# Fitting a nanobody to a Tsi6 domain protein

We begin with a nanobody that has no well-defined place on its target, a Tsi6 domain-containing protein from Nitrospirillum. Every structure and outcome here is a model prediction, and experiments might tell a different story.

Here is the starting nanobody: QVQLVETGGGLVQAGGSLRLSCAASGNISSIFIMGWFRQAPGKQRELVAAILNNGRATYADSVKGRFTISRDNTKGSVYLQMNSLKPEDTAVYYCAAHTFDSSGTQYLYWGRGTQVTVSS

And here is the target: MSDDDDVHEGVIVPDLIRDALARCRRLREQWPDIATFASVHRQLDYLLKVATDPVADRSRLTDIVIGVQAAREVETIDPDLADLLHTINAWANAWAERLATLK

We number residues sequentially along each chain, without an antibody numbering scheme, and compare each mutant with the best design so far.

## 1. A57S

Let's add a hydroxyl in the binder's CDR2 with A57S. Without a settled pose, we cannot say what the alanine touches. The edit is predicted to be harmless, but no help. The placement stays uncertain, and we keep the starting design.

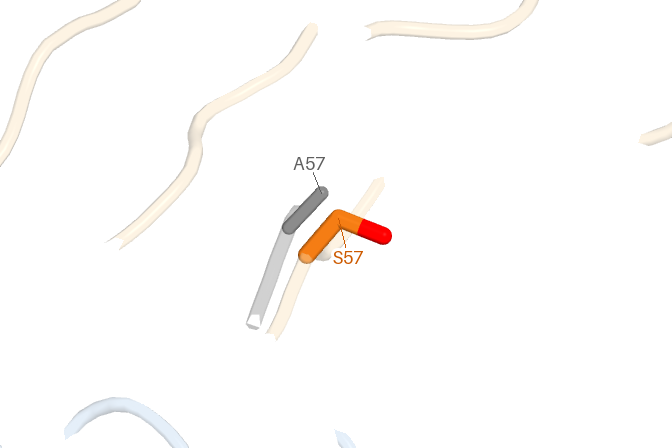
A57S, with no target residue near enough to draw; close-ups show old side chains in gray, new ones in orange and target residues in blue. These views use one predicted model apiece and draw its polar contacts as dashes; a bond that most other predictions lack is treated as absent in the text.

## 2. F32M+I33Y

In CDR1, F32M+I33Y swaps a ring for a flexible chain and a branched chain for a phenol. Neither original has a known partner. Together they are predicted to impair binding. No reliable pose emerges to tell us why.

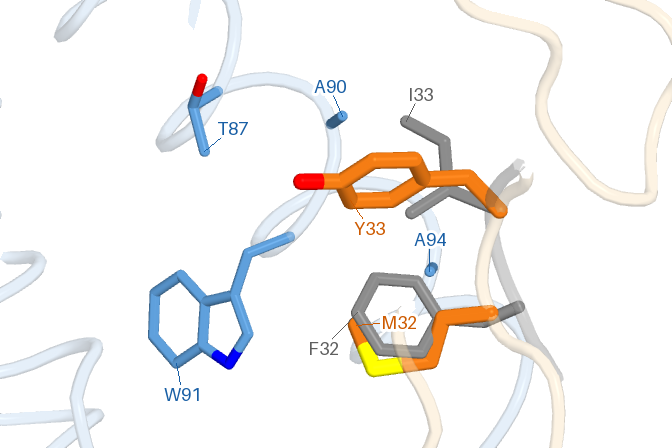
F32M+I33Y near target T87, A90, W91 and A94, with the old binder laid onto the new pose.

## 3. R56G

R56G strips away a positive CDR2 side chain whose contacts are likewise unknown. This is predicted to be harmful. Glycine may loosen the loop, though we have no dependable interface to check that against.

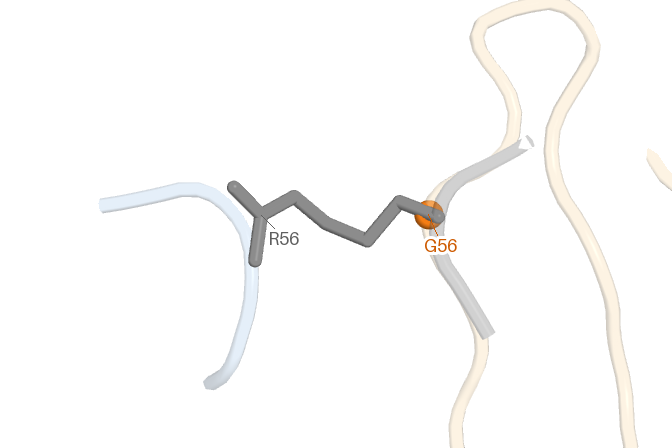
R56G, with the old binder laid onto the new pose and no target residue near enough to draw.

## 4. F100R

Over in CDR3, F100R replaces an aromatic ring, with no assignable partner, by a long cation. The swap is predicted to impair binding. Losing a hydrophobic surface could be the cost, but the pose is still unresolved.

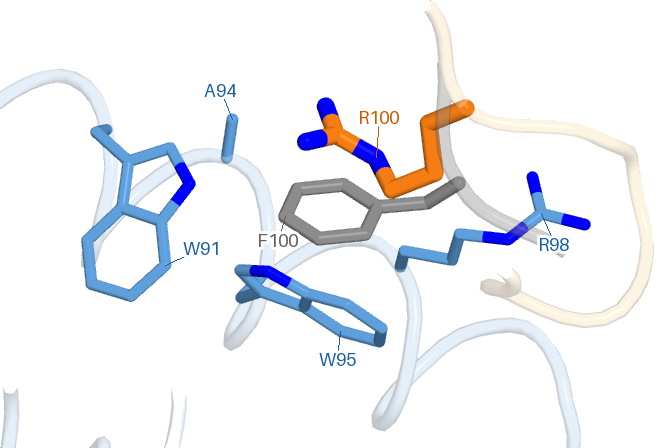
F100R beside target W91, A94, W95 and R98.

## 5. I33V+Q106E+L108D

I33V+Q106E+L108D trims a CDR1 side chain and puts two acids into CDR3, again where we know no contacts. The combination is predicted to be harmful. With the binder still unplaced, we cannot single out a cause.

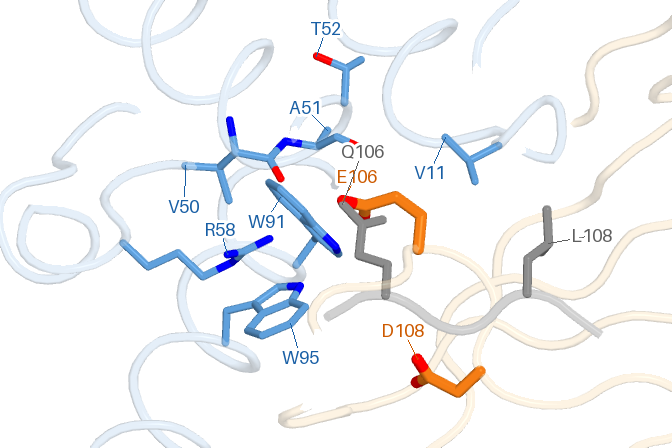
Q106E and L108D with target residues including V11, R58, W91 and W95.

## 6. S102I+G104E+Q106F

S102I+G104E+Q106F gives CDR3 two hydrophobic side chains and an acid, replacing residues whose partners are undefined. This mutant is predicted to impair binding, and no trustworthy contacts explain it. The starting design remains the best design so far.

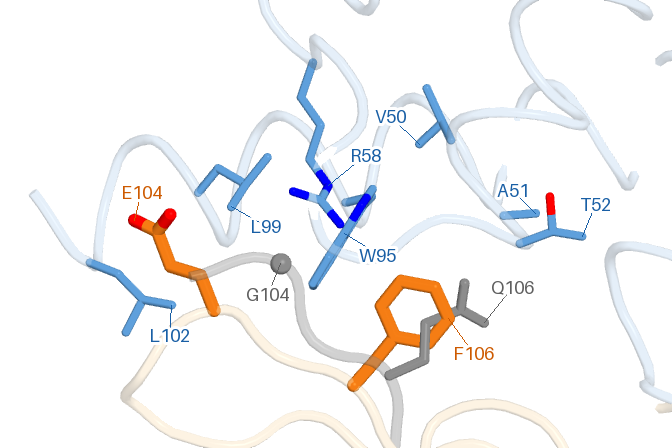
G104E and Q106F with target residues including R58, W95, L99 and L102.

## 7. L52V

L52V shortens a CDR2 leucine, also without established contacts, by one carbon. The edit is predicted to improve binding, and we carry it forward.

Now we have a defined pose, with binder V52 resting against T87 and A90 on a target helix. A compact valine plausibly fits against these small side chains where leucine would hold the surfaces apart.

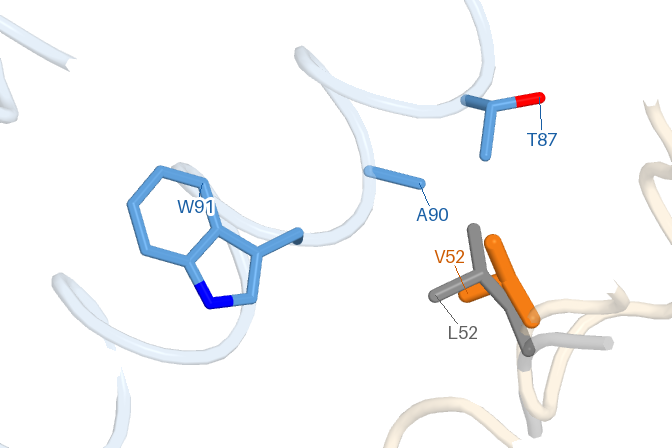
L52V beside target T87, A90 and W91.

## 8. S29E+I33W

Back in CDR1, consider S29E+I33W. Binder S29 makes no lasting contact, while I33 leans on target I12 and V13. The pair is predicted to impair binding severely. The pose becomes uncertain again. Tryptophan may be too bulky for that hydrophobic patch, although the added acid could contribute.

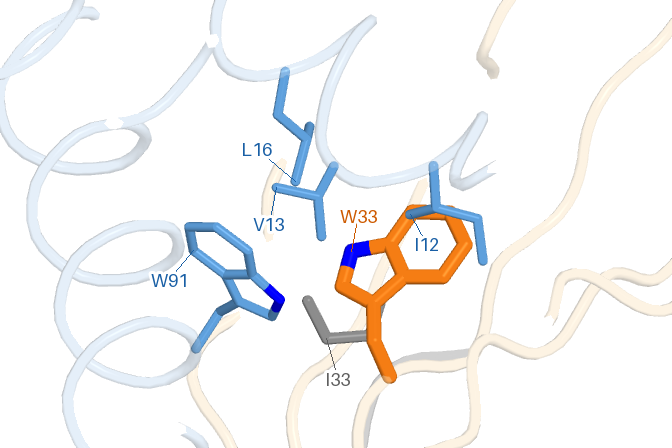
I33W near target I12, V13, L16 and W91, with the mutant laid onto the earlier design's pose.

## 9. G104Y

G104Y puts a large ring on a CDR3 glycine whose backbone hydrogen-bonds to target R58 and W95. It is predicted to be harmful. The binder loses its clear placement, perhaps because this close approach leaves little room for tyrosine.

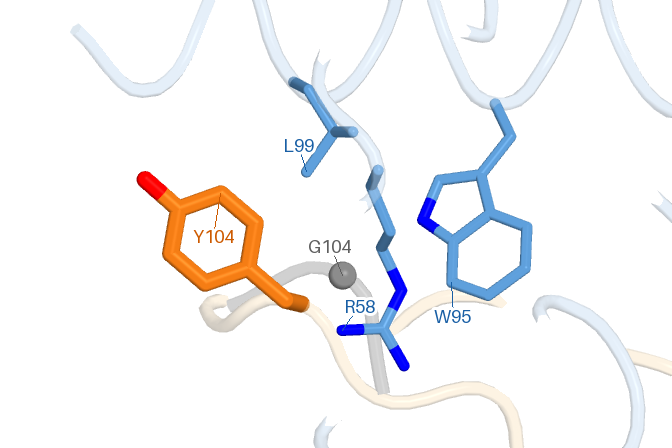
G104Y beside target R58, W95 and L99.

## 10. I33Y+L108I

I33Y+L108I alters two residues that share a patch: binder I33 touches target I12 and V13, and binder L108, in CDR3, touches V11 and I12. The result is predicted to be very harmful, and no settled pose survives. Every mutant with an aromatic residue at 33 has fared worse, which suggests crowding, but none tests it alone.

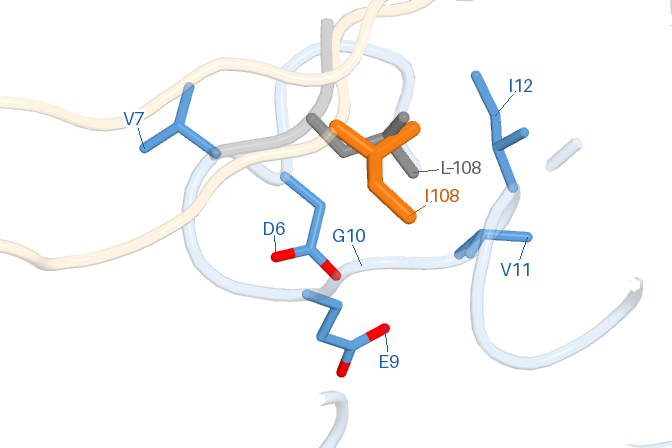
L108I near target G10, V11 and I12, with the mutant laid onto the earlier design's pose.

## 11. F100I+Y107H

Within CDR3, take F100I+Y107H. Binder F100 lies against target W95 and R98, with a backbone hydrogen bond to R98; Y107 has no steady partner. These edits are predicted to leave binding about the same, so we do not keep them.

Binder I100 retains the packing without the hydrogen bond. Elsewhere, binder H98 gains target V13, while D101 loses its backbone bond to target R98 and L108 loses target I12. Apparently the ring at 100 is dispensable.

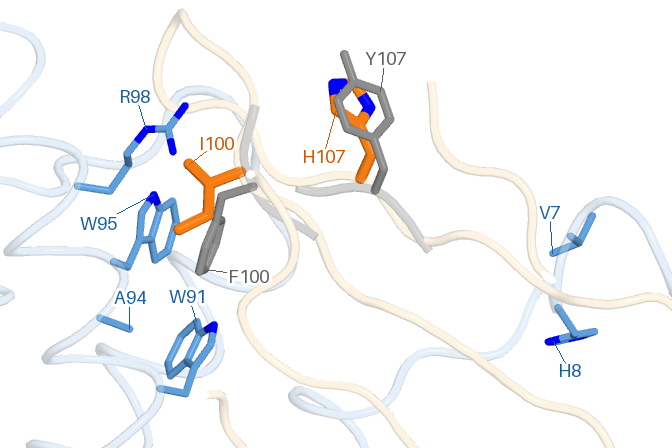
F100I+Y107H with target V7, H8, W91, A94, W95 and R98.

## 12. S29Y+R56V

S29Y+R56V enlarges the unengaged S29 and shortens R56, which rests on target H86 and T87. This is predicted to be harmless, without a gain, and L52V remains the best design so far.

Valine touches the same residues, suggesting that this packing needs no positive charge. Binder Y29 finds no partner, H98 picks up target V13, and K64 is no longer near the like charge of target R23.

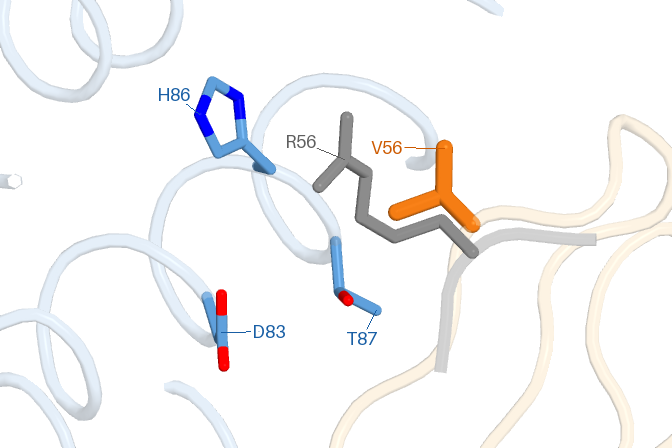
R56V beside target D83, H86 and T87.

## 13. F100I+Y107E+L108D

F100I+Y107E+L108D combines the isoleucine with two CDR3 acids. Recall that binder F100 contacts target W95 and R98, Y107 is unengaged, and L108 covers target V11 and I12. This mutant is predicted to improve binding greatly, and all three edits go forward.

Binder D108 still touches target I12 and now hydrogen-bonds to its backbone. I100 rests on target R98, and E107 has no steady contact. Binder F32 gains target A90 and H98 gains V13, while binder I33, V52 and T58 lose I12, A90 and L16, respectively.

Why put an acid beside a hydrophobic patch? Target I12 lies where a loop enters a helix, and exposed backbone amides at such places often suit aspartate. That is a plausible reason, but L108D is never tested alone, and it also appears in the unsuccessful fifth mutant.

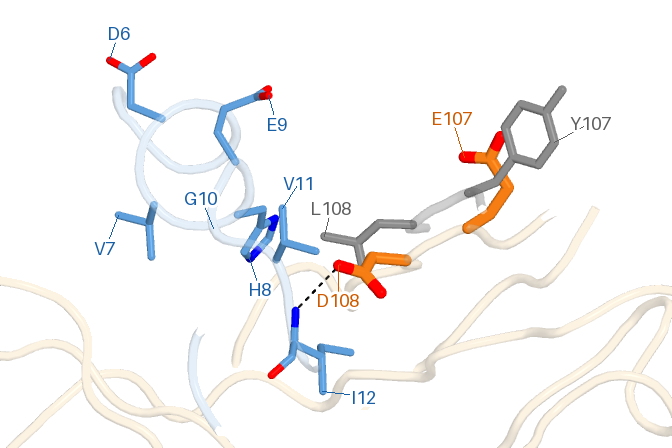
Y107E and L108D beside the target stretch from D6 to I12.

## 14. R56E+G104V+D108H

At this point binder R56 forms a salt bridge with target D83 and touches H86, the G104 backbone bonds to target W95, and D108 bonds to the target's I12 backbone. R56E+G104V+D108H changes all three. It is predicted to impair binding sharply.

The pose shifts. Binder E56 only grazes target H86 and T87, possibly repelled by D83. H108 touches target V11 without the hydrogen bond. V104 meets target R58, W95 and L99, its backbone bonding to R58. Binder I33 gains target I12 and V13, and F37 gains G10, but F32 loses A90. The added packing seemingly cannot repay the lost polar interactions.

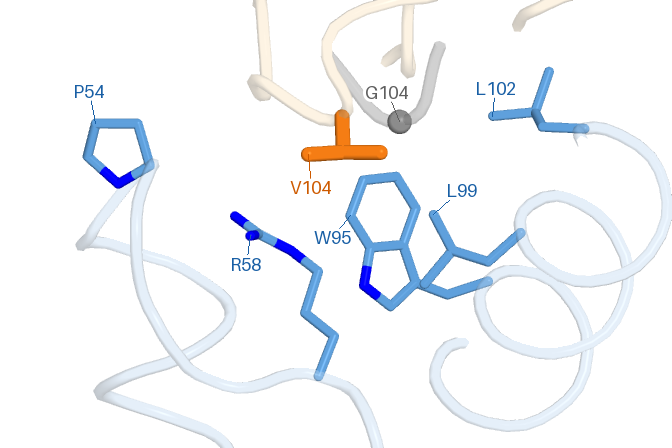
G104V near target R58, W95 and L99, with the old binder laid onto the new pose.

## 15. A50S+Y59H+I100V

In A50S+Y59H+I100V, two edits fall in CDR2, where A50 just brushes target L16 and Y59 brushes R23. The third shortens I100, which rests on target R98. The set is predicted to be harmful.

Binder S50 skims target L16 and T87, and H59 has no steady partner. V100 touches target W95 and R98, with a backbone bond to R98. These contacts offer no clear explanation.

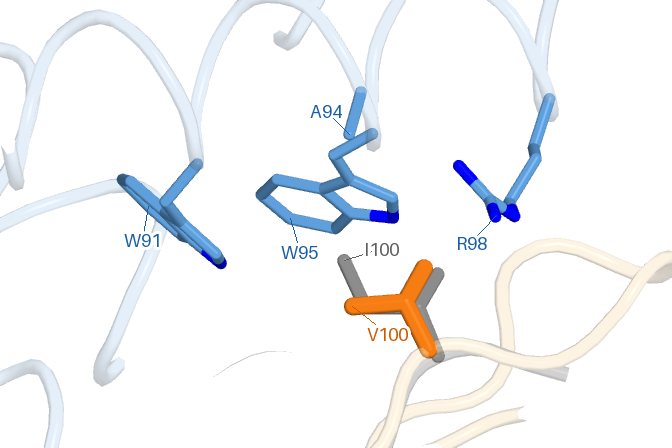
I100V beside target W91, A94, W95 and R98.

## 16. R56Q+G104A

R56Q+G104A neutralizes the arginine that pairs with target D83 and touches H86, and adds a methyl to the glycine bonded to target W95. The pair is predicted to be helpful, and we keep both.

Binder Q56 hydrogen-bonds to target D83 and lies against H86 and T87. A104 preserves the backbone bond while reaching target R98 and L99, and I100 gains target A94. Alanine probably fills a small space, and glutamine keeps a polar link, but we cannot divide the credit.

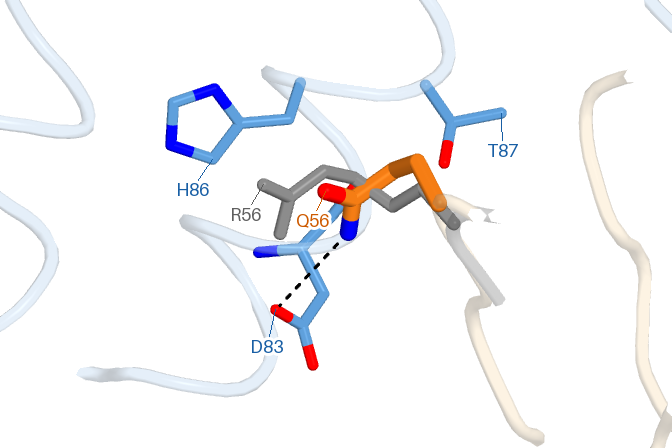
R56Q beside target D83, H86 and T87.

## What this target wants

The best design overall carries L52V+R56Q+F100I+G104A+Y107E+L108D. It is predicted to bind far better than the start, with a confidently modelled interface.

Here is its sequence: QVQLVETGGGLVQAGGSLRLSCAASGNISSIFIMGWFRQAPGKQRELVAAIVNNGQATYADSVKGRFTISRDNTKGSVYLQMNSLKPEDTAVYYCAAHTIDSSATQEDYWGRGTQVTVSS

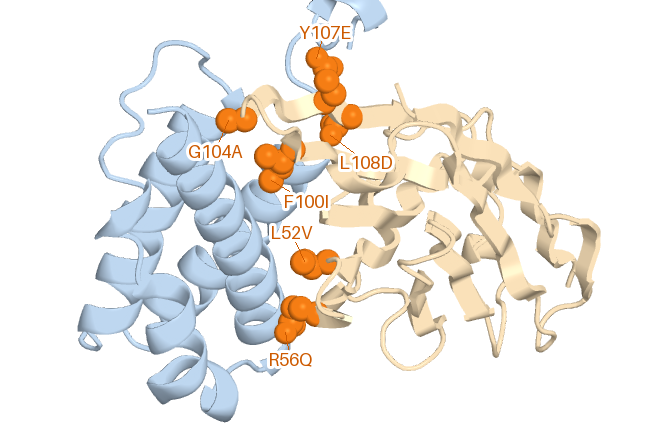
The final complex, with the target pale blue, the binder pale orange and side chains that differ from the start as orange spheres.

The predictions favor hydrophobic cover for target V11, I12, V13 and L16, supplied by binder framework residues F37, L47 and W110 with CDR3 residues A96 and H98. Beside them, they favor a hydrogen-bond acceptor, binder D108, facing the target backbone at V11 and I12.

Along the target's helical face from D83 to L99, they favor modest side chains on the binder: polar glutamine at 56, compact valine at 52, isoleucine at 100 and small alanine at 104. Binder F32 and Q106 engage target W91, while binder D61 and K64 form salt bridges with target R23 and D80.

They disfavor glycine at binder position 56, arginine at 100 and tyrosine at 104. More tentatively, since these edits come in combinations, they argue against aromatic residues at 33, an acid facing target D83, other side chains larger than alanine at 104, and giving up the aspartate at 108.